The target is a nuclear transport factor 2 family protein from Micrococcaceae.

Target sequence: MGKRREERCLDDLQRLIAVEEIKKLKSRYFRALDKKDWDAFAANFTEDIIFDFTESDSGEDVDKLVHHVYRVEGAIQAAEWARDALGDAVTSHHGHMPDIDIVDEESATGIWSLNDQIWFPDGIEFRYSKLEGYGHYEEKYKKVNGVWKVSMAKFVRHHAVWTVRPN

Starting nanobody, numbered sequentially rather than by an antibody scheme: EVQLVESGGGLVQPGGSLRLSCAASGFTFDDYSMSWVRQAPGKGLEWVSYILSYTNLTNYADSVKGRFTISRDNSKNTLYLQMNSLRAEDTASYYCAREYFAFGFFDVWGQGTLVTVSS

Computed backbone of the complex, before any changes:
């Protein structure tokens, strides 16, 4: 009797498979973002995803004015915000060392160390050529029709480095 | 030539309303997120609101939430700001701005329209 309960609690293969599927999910999400494939980007999220940016302030304003996007709701809205935010900048997003916890068959959480690099195009009056960001993501995942998707993402920025264009 | 031209400013009593317009020309308006930014006399610039290029997702500074509404009409290349329940601290020059990067870098600005809220 007790071994059957422990064996159900120790469905370890399904847990490990879920962890690997979530790692692939994060990889697809960042690859789509960097490729600016906005349909593929949005497909990684639940329709009602919440992005929480309340702790993502870099500590330095760009030029004289920065508006802070504190919250974006919805997969389509997130893709359109990312498209408009990045414009024609080149990006590289890297997630590291995930701490993934499988809560049940259809829900999970994850914490990812993060760094990103954004290269801004030449020939514009933006004084910076590059932004390097450092922080972590706190995420929730849901399984929708057998597929893991991100249902909430909170970005916590610890540090940002802005590179000024040479004179 | 890329241009943004604001209109609709004026003198209004506290509690009143105004609607600002911004006529855009010289670029594909539909492709750009747009913002309103204001500058009170003797103060720095303060971002007020943005609207995204496609879904019309909007956001507002805390100081104006629930009182101001940003909107756009892409068929008329026009951005709007409906300002309700105006207060003395809303007195400022209001600028329409085109976002180059929609985290607050603006590459095109209008010349501004003055809003004075006074009893």
């Amino acid at each position: 009797m007790g071994k059957r309960r422990e064996e159900r609690c120790l469905d370890d293969l399904q847990r490990l498979i879920a962890v690997e599927e979530i790692k692939k999910l994060k990889s697809r999400y960042f690859r789509a973002l960097d490729k600016k494939d906005w349909d593929a980007f949005a497909a990684n999220f639940t329709e009602d995803i919440i992005f929480d940016f309340t702790e993502s302030d870099s500590g330095e304003d760009v030029d004289k004015l920065v508006h802070h996007v504190y919250r974006v709701e919805g997969a389509i809205q997130a893709a359109e915000w990312a498209r408009d935010a990045l414009g024609d900048a080149v990006t590289s997003h890297h997630g590291h060392m995930p701490d993934i916890d499988i809560v049940d068959e259809e829900s999970a959480t994850g914490i990812w160390s993060l760094n990103d690099q954004i290269w801004f195009p030449d020939g514009i009056e933006f004084r910076y050529s590059k932004l390097e960001g450092y922080g972590h993501y706190e995420e929730k995942y849901k399984k929708v029709n057998g597929v893991w998707k991100v249902s909430m993402a909170k970005f916590v920025r610890h540090h940002a480095v802005w590179t000024v264009r040479p004179n | 030539e890329v241009q943004l031209v604001e209109s609709g400013g004026g003198l209004v009593q506290p509690g009143g309303s105004l609607r600002l317009s911004c006529a855009a020309s010289g670029f594909t308006f539909d492709d750009y997120s747009m913002s309103w930014v204001r500058q009170a006399p003797g103060k720095g610039l303060e971002w007020v609101s943005y609207i995204l290029s496609y879904t019309n997702l909007t956001n507002y500074a805390d100081s104006v939430k629930g009182r101001f509404t940003i909107s756009r009409d892409n068929s008329k290349n026009t951005l709007y700001l409906q300002m309700n329940s105006l207060r003395a601290e809303d007195t400022a020059s209001y600028y329409c701005a085109r976002e180059y990067f929609a985290f607050g870098f603006f590459d095109v600005w209008g010349q501004g329209t003055l809003v004075t809220v006074s009893s």

All structures and binding outcomes here are predictions, with no experimental measurement behind them.

## Phe103Ile

Problem: After Phe103Ile in CDR3, is the nanobody predicted to bind the target more or less avidly?

Solution: Apparently neither; binding looks unchanged. Phe103 rests against the target's Phe120 and Trp162, while isoleucine keeps Trp162 and trades Phe120 for Ala85. Some CDR2 hydrogen bonds also rearrange. A nonpolar side chain seems to suffice here without an aromatic ring. The starting sequence remains the working design.

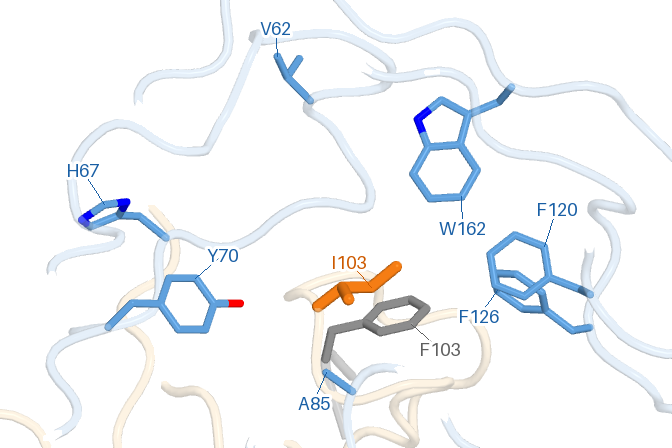
Phe103Ile near the target's Ala85, Phe120 and Trp162, with the old side chain gray, the new one orange and target residues blue. Each close-up shows one of several predicted models, with close polar atoms joined by dashes; the text follows the consensus of the predictions, so the two can differ.

## Tyr100Arg

Problem: Which direction does predicted binding move with Tyr100Arg in CDR3?

Solution: Upward. Tyrosine hydrogen-bonds to the target's Asp88 and lies against both that residue and Ile124. Arginine gives up the packing but forms a salt bridge with Asp88. Pairing a positive charge with this acidic loop residue probably outweighs the loss of the ring. Arg100 joins the working design.

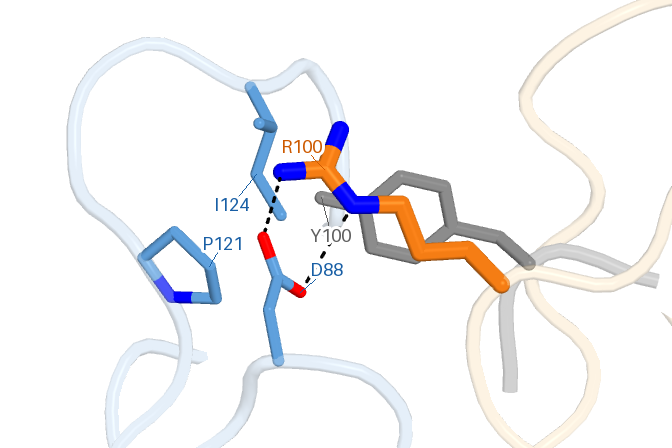
Tyr100Arg beside the target's Asp88, Pro121 and Ile124.

## Thr55Ile

Problem: Would the Thr55Ile mutant, altered in CDR2, be preferred over the working design for engaging the target?

Solution: No, the working design is predicted to bind better. Thr55 hydrogen-bonds to the target's helical Glu80 through both backbone and side chain. Isoleucine still touches Glu80, but the hydrogen bonds vanish and the nanobody settles differently. The carboxylate likely needs the hydroxyl as a partner, and Thr55 stays.

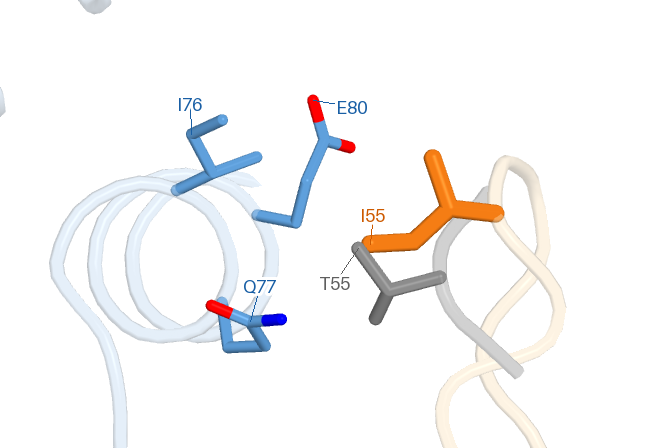
Thr55Ile with the target's Ile76, Gln77 and Glu80.

## Tyr54Glu

Problem: After Tyr54Glu in CDR2, is binding expected to be more or less avid?

Solution: Neither, it seems. Glutamate keeps the backbone hydrogen bond to the target's Glu80, loses tyrosine's packing against it and adds a salt bridge to the target's Arg83. That bridge may only repay the lost packing and the cost of another acid near Glu80. The mutation is not kept.

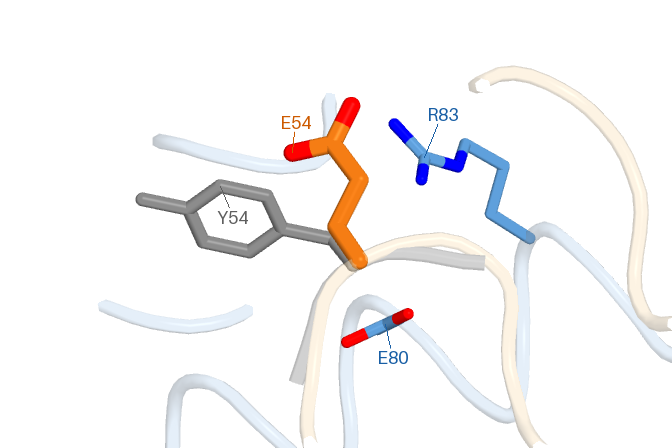
Tyr54Glu next to the target's Glu80 and Arg83.

## Tyr54Arg

Problem: Which way does computed binding move with Tyr54Arg at the same CDR2 position?

Solution: Upward. Arginine also keeps the backbone hydrogen bond to the target's Glu80, but sits close to the like-charged Arg83, and the binder's Ser53 loses a bond to Glu80. These contacts do not explain the gain. One possibility is that this largely acidic helix favors positive charge overall, which would also fit glutamate's failure to help. Arg54 is carried forward.

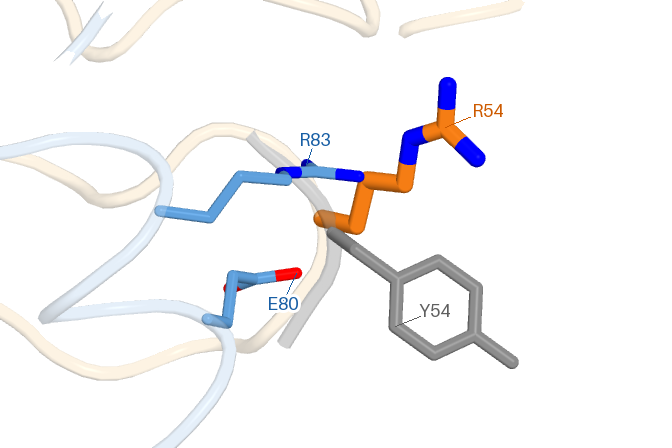
Tyr54Arg next to the target's Glu80 and Arg83.

## Ser35Gly

Problem: Would Ser35Gly in CDR1 be preferred over the working design?

Solution: No, the working design has the stronger predicted binding. Ser35 only grazes the target's His67, and glycine makes no lasting contact. Yet the nanobody repositions, with its Trp47 and Tyr50 moving from the target's His67 to His68 and its Leu45 leaving Leu65. Serine may support the surrounding binding surface, and it is retained.

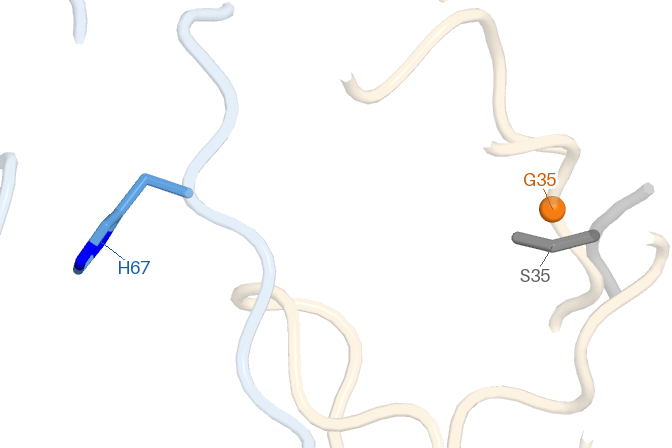
Ser35Gly near the target's His67.

## Ser53Lys

Problem: After Ser53Lys in CDR2, does the modelled nanobody bind more or less avidly?

Solution: Less avidly, it seems. Serine's hydroxyl hydrogen-bonds to the target's Arg83 and Asp84. Lysine keeps the backbone bond to Asp84 and reaches that residue's main chain, but forms no salt bridge and loses Arg83. The binder moves, giving up contacts with the target's Leu65 and His67. The long side chain probably fits poorly where a small hydroxyl serves, so Ser53 stays.

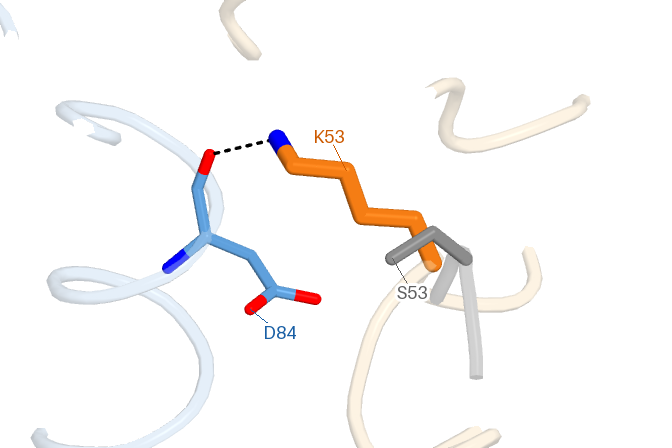
Ser53Lys at the target's Asp84, with the old binder superimposed on the new pose.

## Asn59Thr

Problem: Which direction does predicted binding take with Asn59Thr in CDR2?

Solution: Sharply upward. Asparagine hydrogen-bonds to the backbone of the target's His68, whereas threonine nestles against Val69. The binder's Trp47, Arg54 and Thr55 also gain contacts with the target's Leu65, Glu80 and Gln77, respectively. Threonine's compact, methyl-bearing side chain plausibly suits the valine and helps the whole face seat better. Thr59 enters the working design.

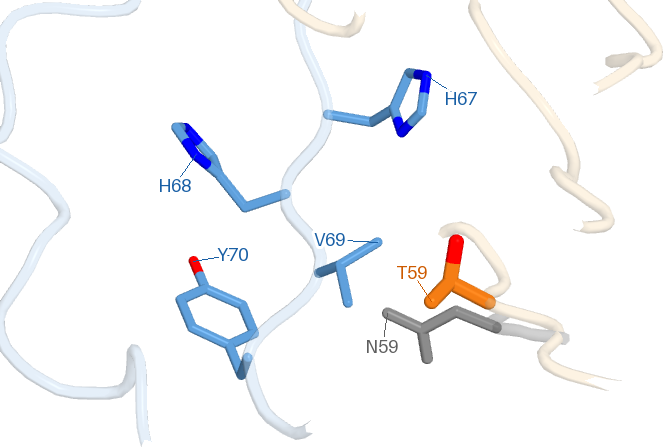
Asn59Thr along the target's His67, His68, Val69 and Tyr70.

## Phe101Arg

Problem: Would the CDR3 mutant Phe101Arg be preferred for engaging the target?

Solution: No, the working design is predicted to bind far better. Phe101 sits among the target's Leu86, Ala89, Phe120, Pro121 and Ile124. Arginine abandons this nonpolar cluster and touches Val69 instead, while the binder's Trp47 and Tyr50 slip from His67 to His68. The ring appears to be an anchor that a charged side chain cannot replace. Phe101 is kept.

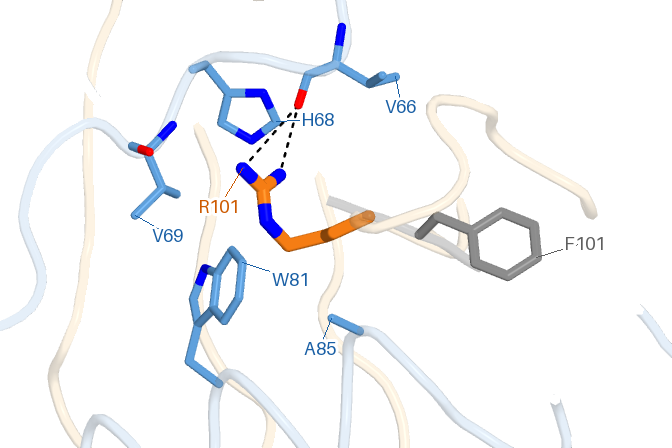
Phe101Arg with the target's His68, Val69, Trp81 and Ala85, the old binder overlaid on the new pose.

## Phe106Leu

Problem: After Phe106Leu in CDR3, is the target expected to be bound more or less avidly?

Solution: Apparently neither. Both side chains lean on the target's Leu65, and the other contacts hold. Leucine seems to supply enough nonpolar surface for this loop residue, but with nothing gained, the working design keeps Phe106.

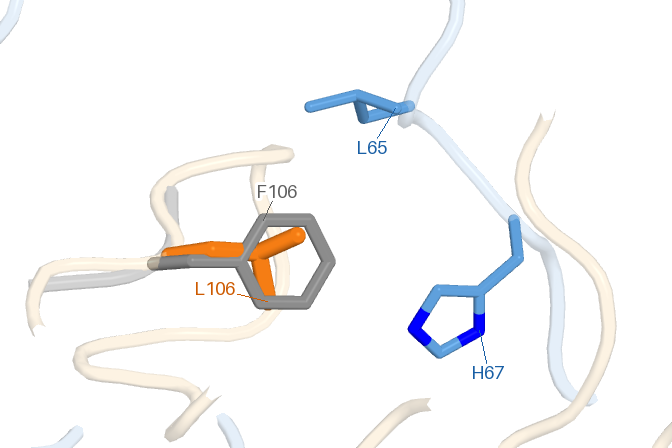
Phe106Leu beside the target's Leu65 and His67.

## Leu57Tyr

Problem: Where does computed binding go with Leu57Tyr in CDR2?

Solution: Steeply downward. Leucine fits against the target's Val69 and Gln77. Tyrosine keeps Gln77, reaches Arg71 and Val72 and hydrogen-bonds to the Arg71 backbone, but leaves Val69. The nanobody is displaced, with its Tyr50 losing His67 and Val69 and its Trp47 losing Leu65. The ring's new contacts seem to come at the expense of the wider fit. Leu57 remains.

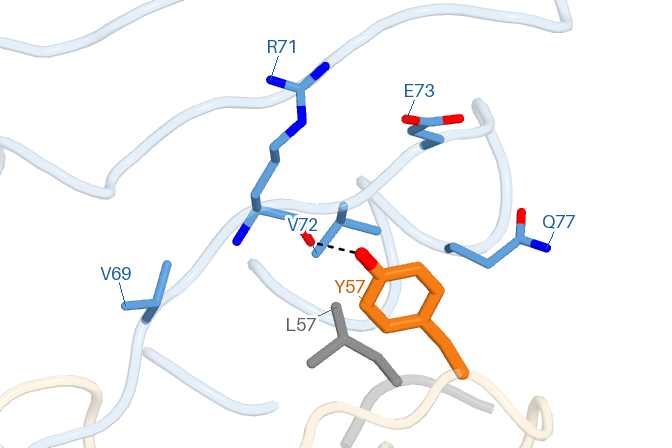
Leu57Tyr among the target's Val69, Arg71, Val72 and Gln77.

## Glu99Gln

Problem: Would Glu99Gln in CDR3 be preferred over the working design?

Solution: No; neither is predicted to bind better. Glutamate hydrogen-bonds to the target's His67, while glutamine bonds to the backbone of its Asp84. One polar contact apparently substitutes for the other, suggesting that the negative charge is dispensable. The working design is unchanged.

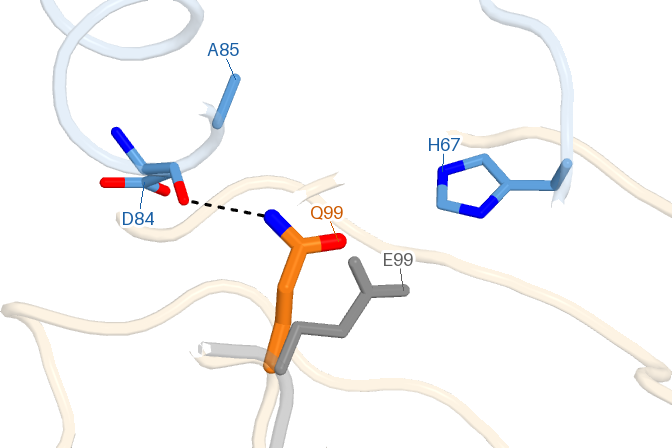
Glu99Gln with the target's His67, Asp84 and Ala85.

## Leu57His

Problem: After Leu57His in CDR2, is modelled binding more or less avid?

Solution: Much less avid, it seems. Like tyrosine, histidine bonds to the backbone of the target's Arg71 and touches Val72 and Gln77, but misses Val69. The binder's Trp47 again loses Leu65, and its Thr55 loses the hydrogen bond to Gln77. A flat, polar ring looks like a poor stand-in for leucine's branched hydrocarbon, and the mutation is dropped.

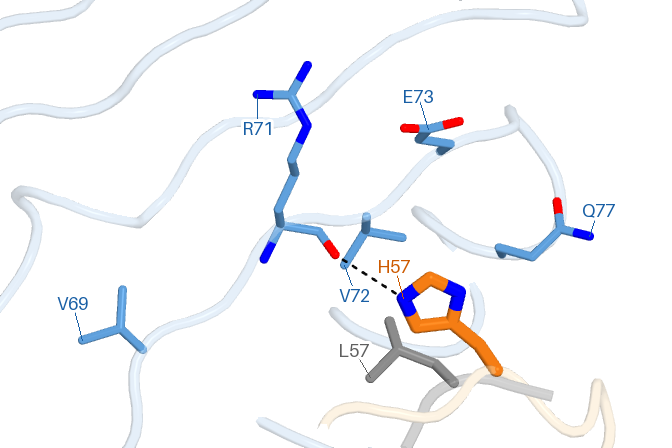
Leu57His among the target's Val69, Arg71, Val72 and Gln77.

## Leu57Asp

Problem: Which direction does predicted binding move with Leu57Asp?

Solution: Downward, though less steeply than with the rings. Short, charged aspartate holds on to neither the target's Val69 nor its Gln77, and the binder's Thr55 also loses its bond to Gln77. Tyrosine, histidine and aspartate all forfeit Val69, which suggests that this nonpolar contact matters. Leu57 stays.

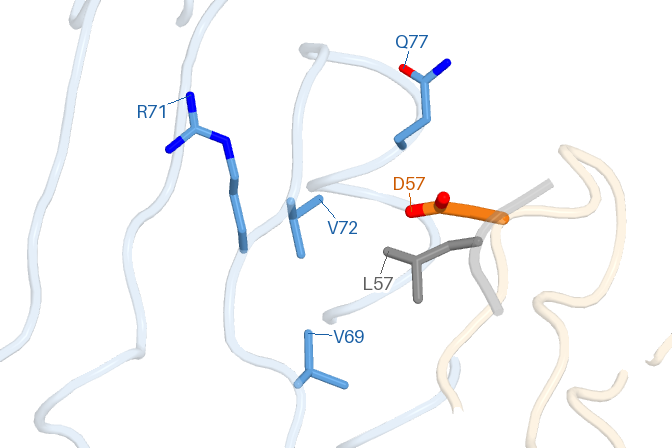
Leu57Asp near the target's Val69, Arg71, Val72 and Gln77.

## Asp30Ser

Problem: Would the CDR1 mutant Asp30Ser be preferred for engaging the target?

Solution: No; predicted binding is about equal. Aspartate and serine each make only glancing contact with the target's Arg83, so there is probably little to gain or lose at this edge of the interface. Asp30 is retained.

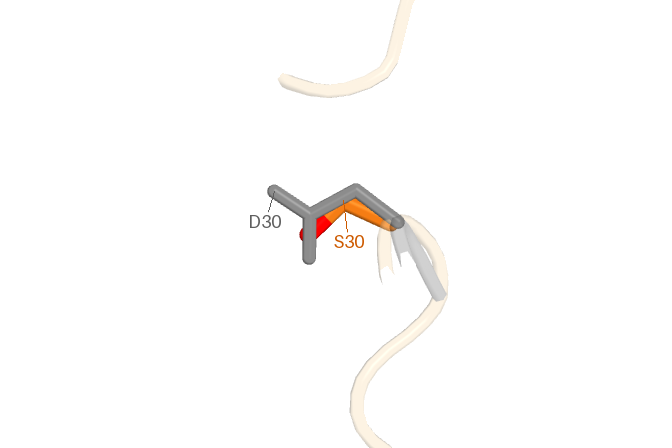
Asp30Ser, with no target residue close enough to be drawn.

## What the predictions favor

The best design is Tyr100Arg + Tyr54Arg + Asn59Thr, predicted to bind far better than the starting nanobody, with a confidently modelled interface.

Final sequence: EVQLVESGGGLVQPGGSLRLSCAASGFTFDDYSMSWVRQAPGKGLEWVSYILSRTNLTTYADSVKGRFTISRDNSKNTLYLQMNSLRAEDTASYYCARERFAFGFFDVWGQGTLVTVSS

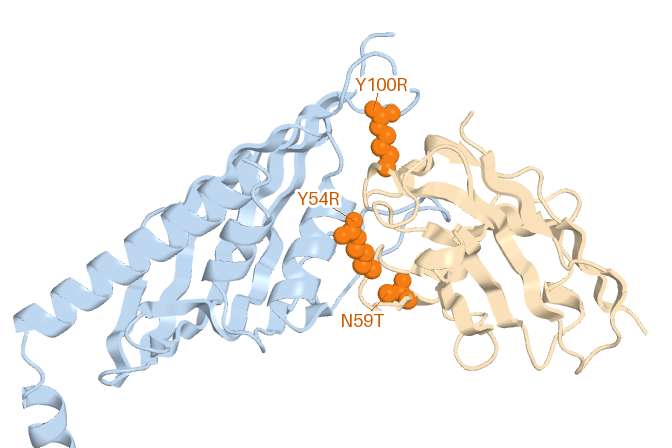
The final complex, with the target pale blue, the binder pale orange and the side chains that differ from the start as orange spheres.

The predictions favor nonpolar side chains on two parts of the target. The cluster around its Leu86, Phe120 and Ile124 takes the binder's Phe101, with Phe103 alongside against Trp162. The loop running from the target's Leu65 to Val69 meets the binder's Trp47, Tyr50 and Phe106, and its Val69 is best served by leucine at binder position 57 and threonine at 59. Aliphatic replacements are tolerated at 103 and 106.

Along the target's helix, the models favor small hydroxyl residues, with the binder's Ser53 bonding to Arg83 and Asp84 and its Thr55 to Gln77 and Glu80. Arginine is preferred at binder position 100, opposite the target's Asp88, and at 54, for less clear reasons.

The changes to avoid in the binder are arginine at 101, rings or aspartate at 57, lysine at 53, isoleucine at 55 and glycine at 35. A new hydrogen bond or salt bridge does not guarantee better predicted binding, especially when it disturbs the fit against the target's Leu65, His67 and Val69.